The starting design was a 117-residue nanobody for which modeling found no reliable placement on its target, a DUF86 domain-containing protein from Chloroflexota (possibly a single domain of it).

Target sequence: MARETHYDLYLDAVDRLNSIIEDIRIKCAKKELDFNSKVPPKTIEVAEMLVATGLPHQINNFASTLETLYGNDIQLNN

Starting design: EVQLVESGGGLVQPGGSLTLSCAASGFPGTFYVLAWYRQAPGKKRELVAYIGVFGRTDYMKSVKGRFTISRDNAKNSVYLQMNSLRAEDTAVYYCAARFPATGIEYWGQGTLVTVSS

Modelled complex:
Amino acid sequence: MARETHYDLYLDAVDRLNSIIEDIRIKCAKKELDFNSKVPPKTIEVAEMLVATGLPHQINNFASTLETLYGNDIQLNN
Amino acid sequence: EVQLVESGGGLVQPGGSLTLSCAASGFPGTFYVLAWYRQAPGKKRELVAYIGVFGRTDYMKSVKGRFTISRDNAKNSVYLQMNSLRAEDTAVYYCAARFPATGIEYWGQGTLVTVSS
Repeated sequence: MARETHYDLYLDAVDRLNSIIEDIRIKCAKKELDFNSKVPPKTIEVAEMLVATGLPHQINNFASTLETLYGNDIQLNN
Repeated sequence: EVQLVESGGGLVQPGGSLTLSCAASGFPGTFYVLAWYRQAPGKKRELVAYIGVFGRTDYMKSVKGRFTISRDNAKNSVYLQMNSLRAEDTAVYYCAARFPATGIEYWGQGTLVTVSS
């Protein structure tokens, strides 16, 4: 039986954040766009700092922000 | 259990190139920082390069532009491409992994790189 603990919530949050970032990388690659010009390197630095906090809610909030900013293919077309 | 195994070390001429590999096994997922360290005889172990959970990289000054760190999460591996090697790069190179939230670190046993004419 799987039980949701703080560590399970943390892993889910990191996995969600990773999936969103990888989706953006794949979309950039498909459009021959430079990922770093669309997603500033500082953004990834913040993501890594949040993962180090171990705080699932903060990680998920940031993941949602990235999904809003970069999750739509229309936003990456230009 | 959790293991890091380095390979690719050897003897190379100045100006030459080597690729170091580090295979990770027994790790839960891919949410760890990967790094290369080196230690020359009589010197402290120093960070050479790292690659973060989401692919951010950084390098020590003396190797920037010559070395490239990369990771392949599908193979649970990290690589260090070393170009334009110099005698000062001679050292035992160690692969290390750190889990950010817990701070737990794992280390390989090292692979020797010798740069000599």

All structures and outcomes were computed rather than measured, so every effect on binding is a prediction. Residues are numbered sequentially along each chain, not by an antibody scheme, and belong to the binder unless labeled as the target's.

In step 1, F31->Y + R56->S was expected to strengthen the complex greatly, and the variant became the running best. The nanobody now took a defined position against the target's helices. In CDR1, Y31 lay against target V14, D15 and N18 and hydrogen-bonded to target D15, which suits the hydroxyl that phenylalanine lacks. In CDR2, the small, polar S56 formed hydrogen bonds to target E48, including one through the backbone. Either replacement, or both, could have produced the gain.

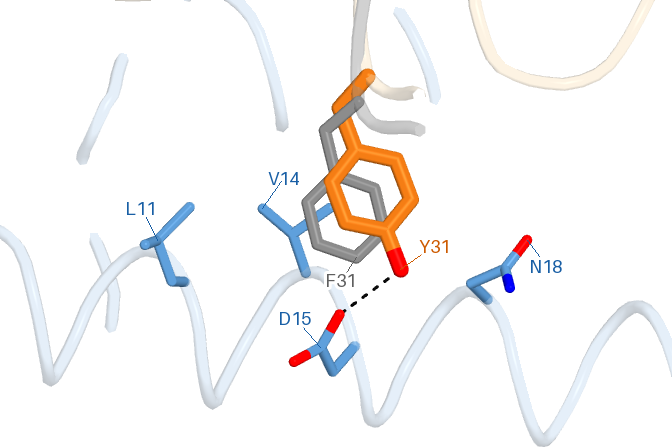
F31->Y beside target L11, V14, D15 and N18, with the old side chain in gray, the new one in orange and target residues in blue. In every panel, a dashed line is a polar contact in that particular model; the text goes by what most predictions agree on, which may be fewer bonds.

With T30->R + F99->L in place in step 2, predicted binding was stronger than for the running best, and both replacements were carried forward. T30 had made no lasting contact, whereas the longer, positively charged R30 formed a salt bridge with target D15. Position 99, in CDR3, had no consistent contact with either side chain. The salt bridge was therefore the likelier source of the gain, although it was not tested alone.

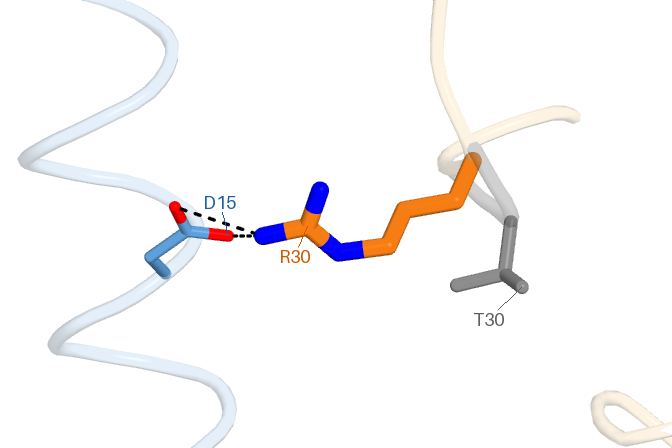
T30->R beside target D15.

In step 3, G29->S was predicted to favor complex formation, and it joined the running best. Neither residue engaged the target steadily. Elsewhere, Y31 exchanged its packing on target N18 for target L11, and S56 traded a hydrogen bond to target E48 for packing while keeping the backbone bond. Serine may have restrained a flexible CDR1, but the contacts did not clearly explain the gain.

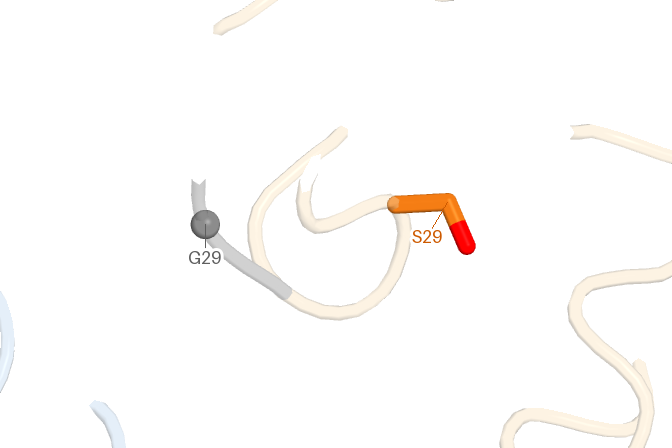
G29->S, with the old binder laid onto the new pose and no target residue near enough to draw.

The F54->Y + S56->D variant of step 4 was expected to bind far less tightly than the running best and was dropped. It had no dependable pose. F54 had nestled among target L17, N18, I21, A47, E48 and V51, with backbone hydrogen bonds to target R25 and E48. A hydroxyl may be costly to bury in that largely nonpolar site, and aspartate at 56 may have repelled target E48. The two effects could not be separated.

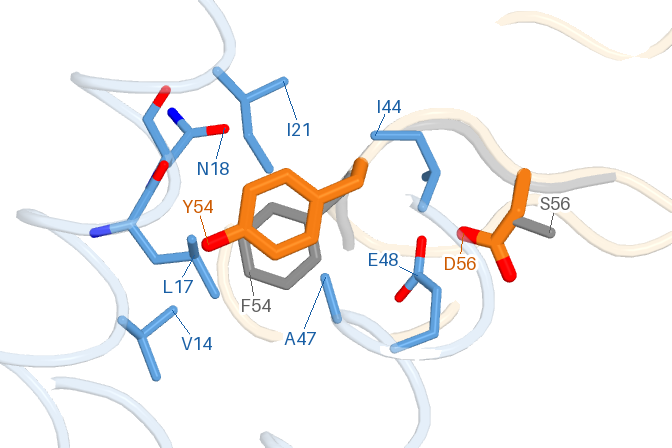
F54->Y + S56->D laid onto the earlier design's pose, with target V14, L17, N18, I21, I44, A47 and E48.

Step 5 compared P100->F + A101->G with the running best, and the better predicted binder was the running best by a wide margin. In CDR3, P100 had rested on target V51 and A52, and A101 on target Y10. F100 instead lay against target Y10 and L11, while G101 only grazed target A52. Giving up a rigid proline and adding a flexible glycine may have cost the loop a shape that fitted both patches.

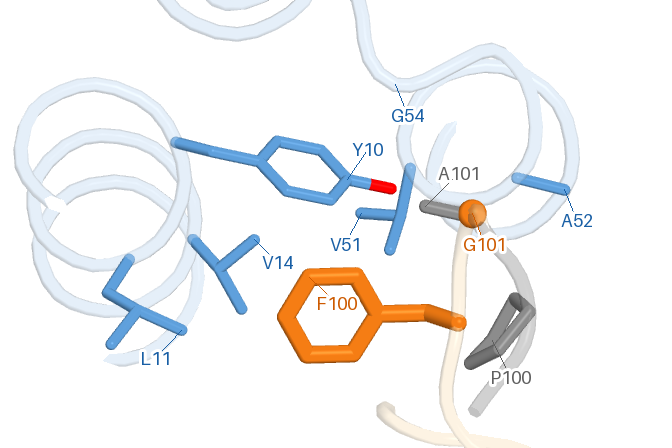
P100->F + A101->G with target Y10, L11, V14, V51, A52 and G54.

For Y31->D + A101->V in step 6, predicted binding became much worse, and the running best stood. The variant could not be placed with confidence. Aspartate removed the ring that had covered target L11, V14 and D15 and would have put a negative charge beside the last of these. Valine may also have been too bulky where alanine had met target Y10.

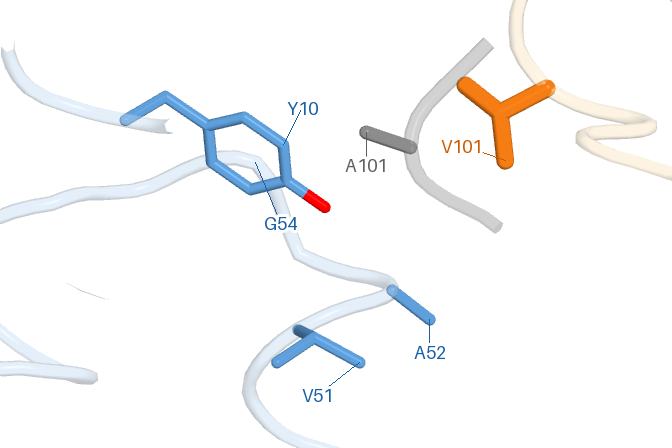
A101->V laid onto the earlier design's pose, with target Y10, V51, A52 and G54.

In step 7, V53->A was expected to weaken the complex severely and was not kept. The backbone hydrogen bond to target E48 survived, and F54 even gained contact with target V14, so the contacts did not account for the loss. The branched valine may have supported the shape of CDR2 in a way that alanine could not.

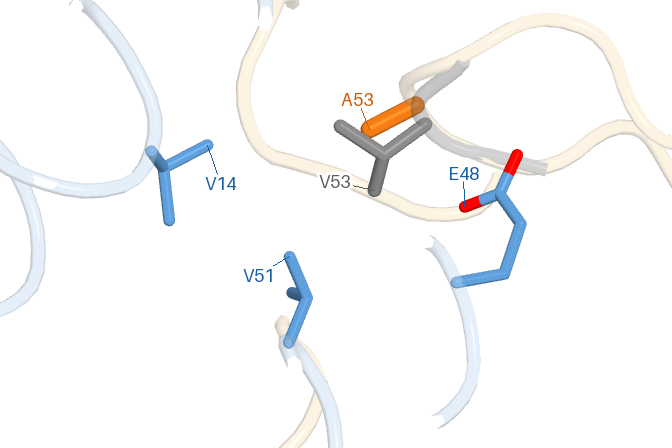
V53->A with target V14, E48 and V51.

With F54->L in place in step 8, modeled binding was about the same as for the running best, which retained F54. Leucine reached the same target residues and preserved the backbone bonds. Contact with target V51 passed from P100 to V53, and S56 regained a hydrogen bond to target E48. The site appeared to need hydrophobic bulk more than an aromatic ring.

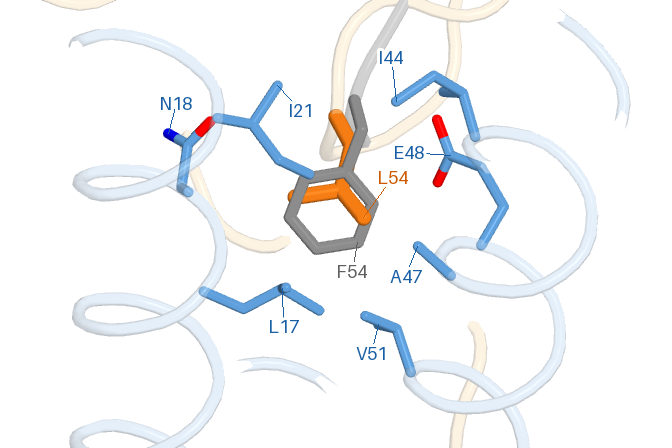
F54->L with target L17, N18, I21, I44, A47, E48 and V51.

In step 9, P100->M + A101->L was predicted to disfavor complex formation strongly, and the pair was discarded. No reliable pose remained. Proline and alanine had sat directly against target V51, A52 and Y10, so longer side chains may have lacked room despite being hydrophobic. Losing proline's constraint on the backbone could also have contributed.

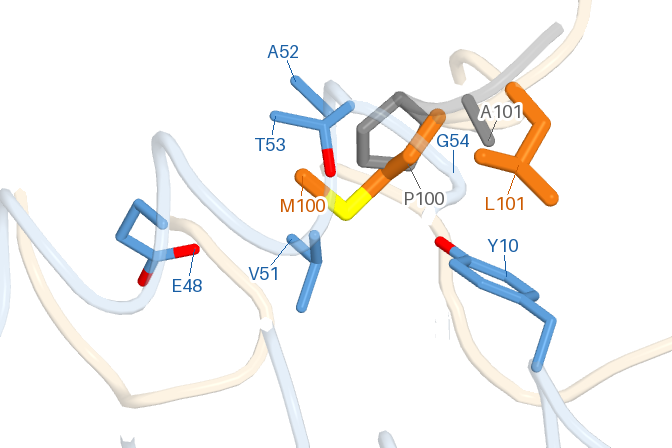
P100->M + A101->L laid onto the earlier design's pose, with target Y10, E48, V51, A52, T53 and G54.

The Y31->S + G52->R variant of step 10 was expected to bind less tightly than the running best and was set aside. S31 merely brushed target L11, V14 and D15, without tyrosine's packing or hydrogen bond. R52 pressed against target E48, which glycine had scarcely reached, but formed no salt bridge. That contact and a new backbone hydrogen bond between R30 and target N18 apparently did not make up for the missing ring.

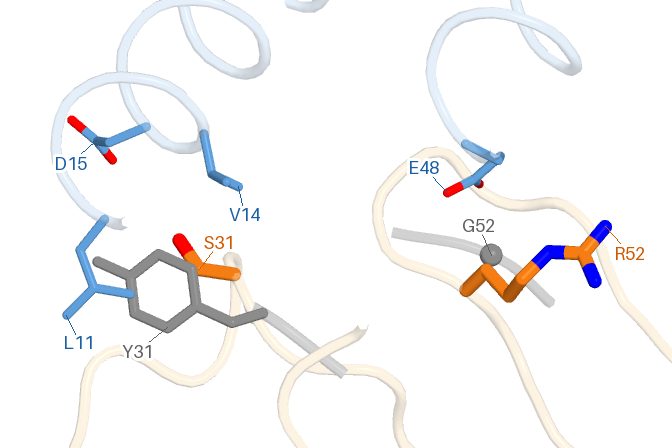
Y31->S + G52->R with target L11, V14, D15 and E48.

Between the R30->Y + Y31->W variant of step 11 and the running best, the prediction heavily favored the running best. The uncharged Y30 lost the salt bridge to target D15 and found no stable partner. W31 still hydrogen-bonded to target D15, but its packing moved from target L11, V14 and D15 to target V14 and N18. Both the lost charge and the fit of the larger ring were plausible causes.

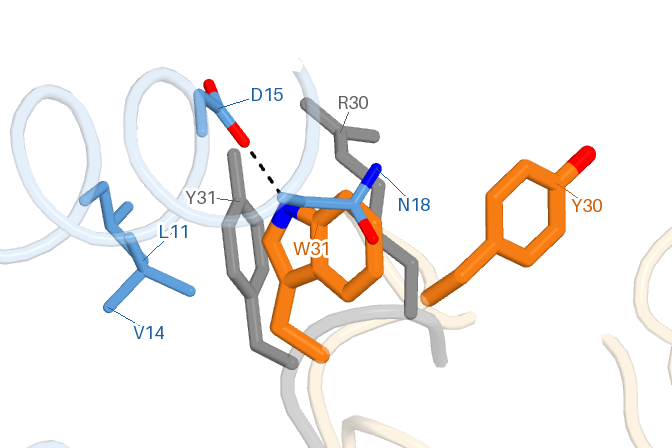
R30->Y + Y31->W with target L11, V14, D15 and N18.

As for G55->Y in step 12, predicted binding stayed roughly where it was, and glycine remained in the running best. Both residues made a backbone hydrogen bond to target E48, and the ring added no steady contact. The position evidently had room for a large side chain but gained nothing from bulk alone.

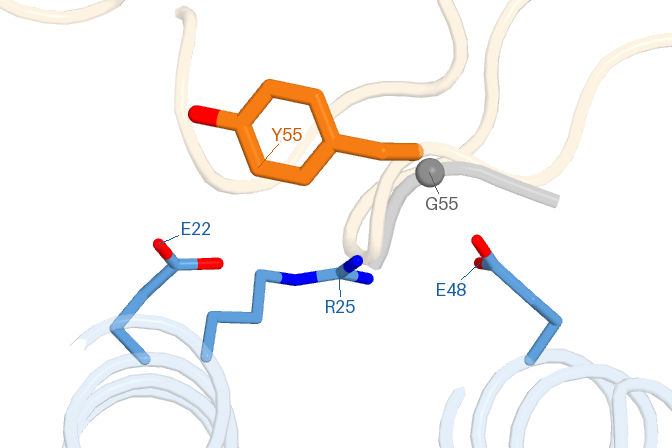
G55->Y with target E22, R25 and E48.

In step 13, R98->N + A101->V was expected to weaken the complex greatly, and neither replacement was kept. The nanobody shifted on the target, with V101 lying on target V51 whereas A101 had met target Y10. Position 98 made no persistent contact before or after. The larger valine may have displaced CDR3, or R98 may have helped shape the loop from within the binder.

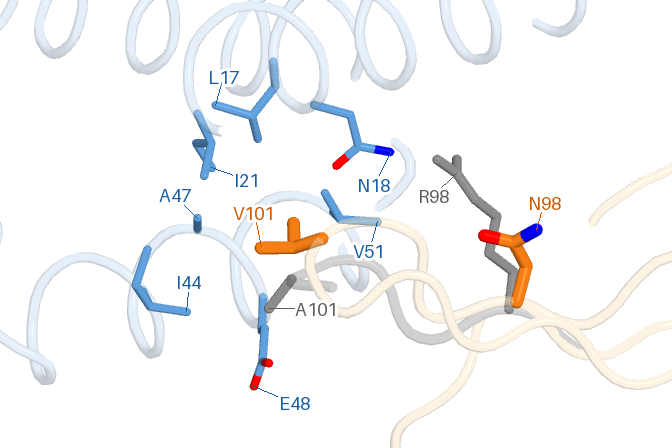
R98->N + A101->V, with the old binder laid onto the new pose, near target L17, N18, I21, I44, A47, E48 and V51.

With G55->Q + L99->F in place in step 14, computed binding was stronger, and the variant became the running best. Q55 kept the backbone bond to target E48 and added a hydrogen bond to target E22, a suitable partner for its amide. F99, the starting residue restored, now packed against target Y10, which leucine had not engaged. Each replacement added a contact, so neither could take sole credit.

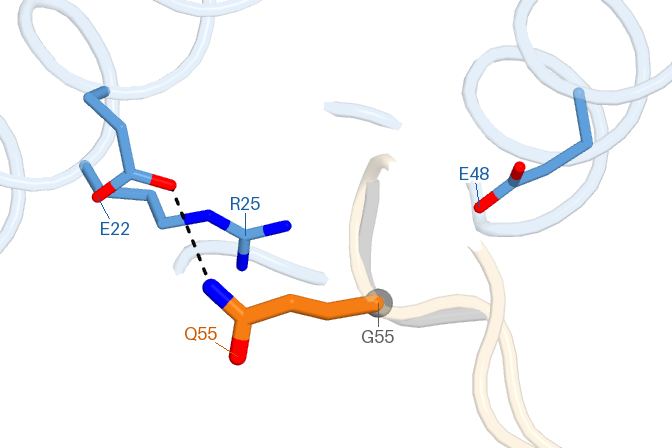
G55->Q with target E22, R25 and E48.

In step 15, F54->M + S56->G was predicted to disfavor complex formation and was not carried forward. M54 retained the contacts of F54 and also reached target V14, while V53 gained target V51. G56 kept the backbone bond to target E48 but no longer packed against it. Since little contact was lost, the greater flexibility of methionine and glycine was a possible explanation.

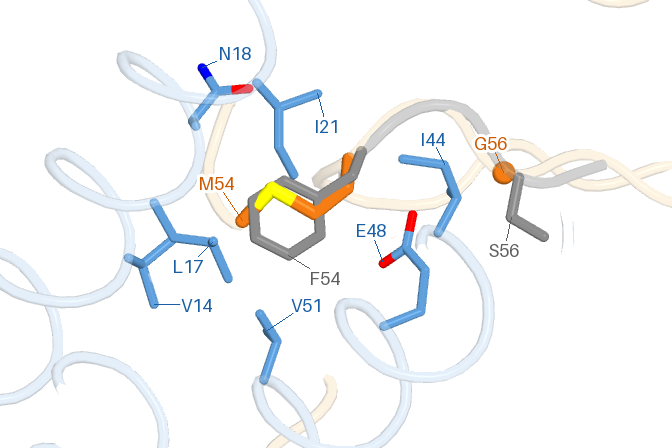
F54->M + S56->G with target V14, L17, N18, I21, I44, E48 and V51.

The G52->N + P100->V variant of step 16 was expected to bind much less tightly than the running best and was rejected. Modeling gave it no trustworthy position. Asparagine may have disturbed CDR2 where glycine had lightly touched target E48, and valine may have altered the CDR3 shape that held proline against target V51 and A52.

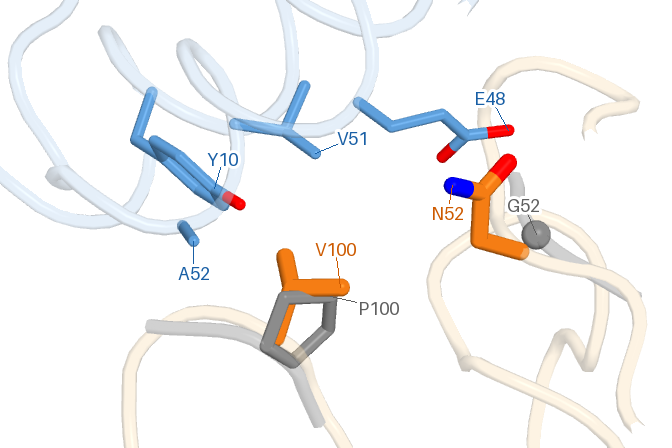
G52->N + P100->V laid onto the earlier design's pose, with target Y10, E48, V51 and A52.

Step 17 compared R30->K + F54->L with the running best, and neither was clearly the better predicted binder, so R30 and F54 stayed. K30 preserved the salt bridge to target D15, and L54 again reproduced the contacts of phenylalanine. Because F54->L alone had been neutral, the result suggested that either positive side chain could serve at position 30.

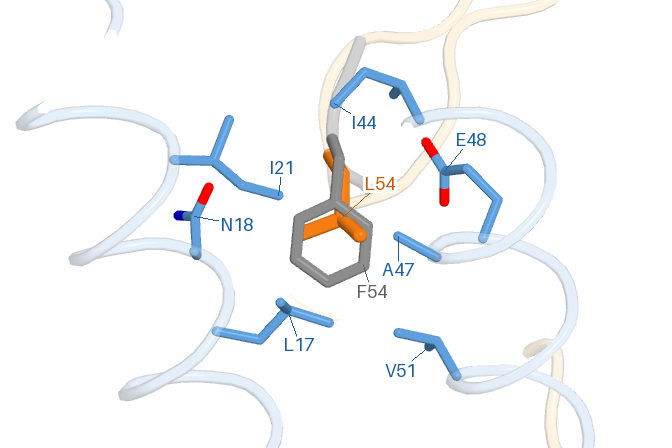
F54->L with target L17, N18, I21, I44, A47, E48 and V51.

For F99->Y + P100->V in step 18, predicted binding became worse, leaving the running best unchanged. Y99 still lay against target Y10. V100 kept proline's contact with target A52 but lost target V51, and its neighbor A101 came away from target Y10. These losses pointed toward the proline replacement, although a cost from the added hydroxyl could not be excluded.

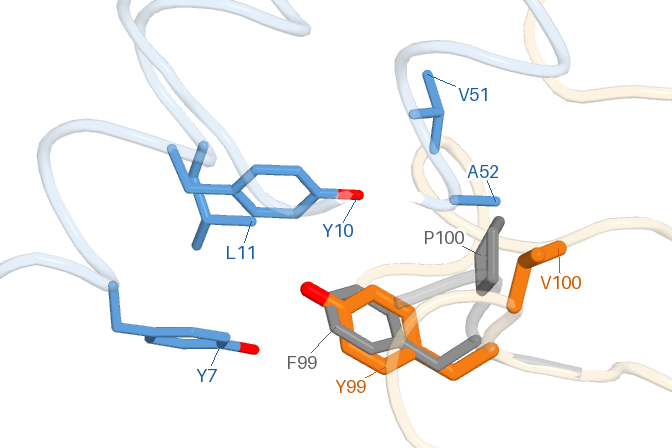
F99->Y + P100->V with target Y7, Y10, L11, V51 and A52.

The best design overall was that of step 14, which differed from the start by G29->S + T30->R + F31->Y + G55->Q + R56->S. Its interface was modeled with confidence, and it was predicted to bind far better than the starting design.

Final design: EVQLVESGGGLVQPGGSLTLSCAASGFPSRYYVLAWYRQAPGKKRELVAYIGVFQSTDYMKSVKGRFTISRDNAKNSVYLQMNSLRAEDTAVYYCAARFPATGIEYWGQGTLVTVSS

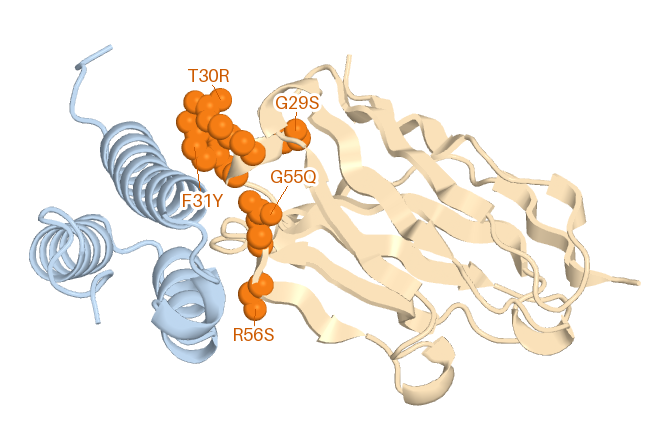
The whole final complex, with the target in pale blue, the binder in pale orange and side chains that differ from the start as orange spheres.

Taken together, the predictions favored a binder that engaged this target with all three loops. In CDR1, they favored arginine or lysine at 30 to pair with target D15, tyrosine at 31 to cover target L11 and V14 while bonding to target D15, and serine over glycine at 29. In CDR2, they favored phenylalanine or leucine at 54 for the nonpolar site around target L17, I21, A47 and V51, with residues 53 to 56 making backbone hydrogen bonds to target E48. Valine at 53 mattered in its own right, while glutamine at 55, reaching target E22, and serine at 56 each belonged to a favorable pair. In CDR3, the preferred arrangement was phenylalanine at 99 and alanine at 101 against target Y10, with proline at 100 on target V51 and A52.

The predictions argued against shortening V53 to alanine. Less conclusively, because these replacements came in pairs, they also argued against aspartate facing target D15 or E48, an uncharged residue at 30, serine or tryptophan at 31, tyrosine or methionine at 54, arginine or glycine at 56, and replacing G52, P100 or A101.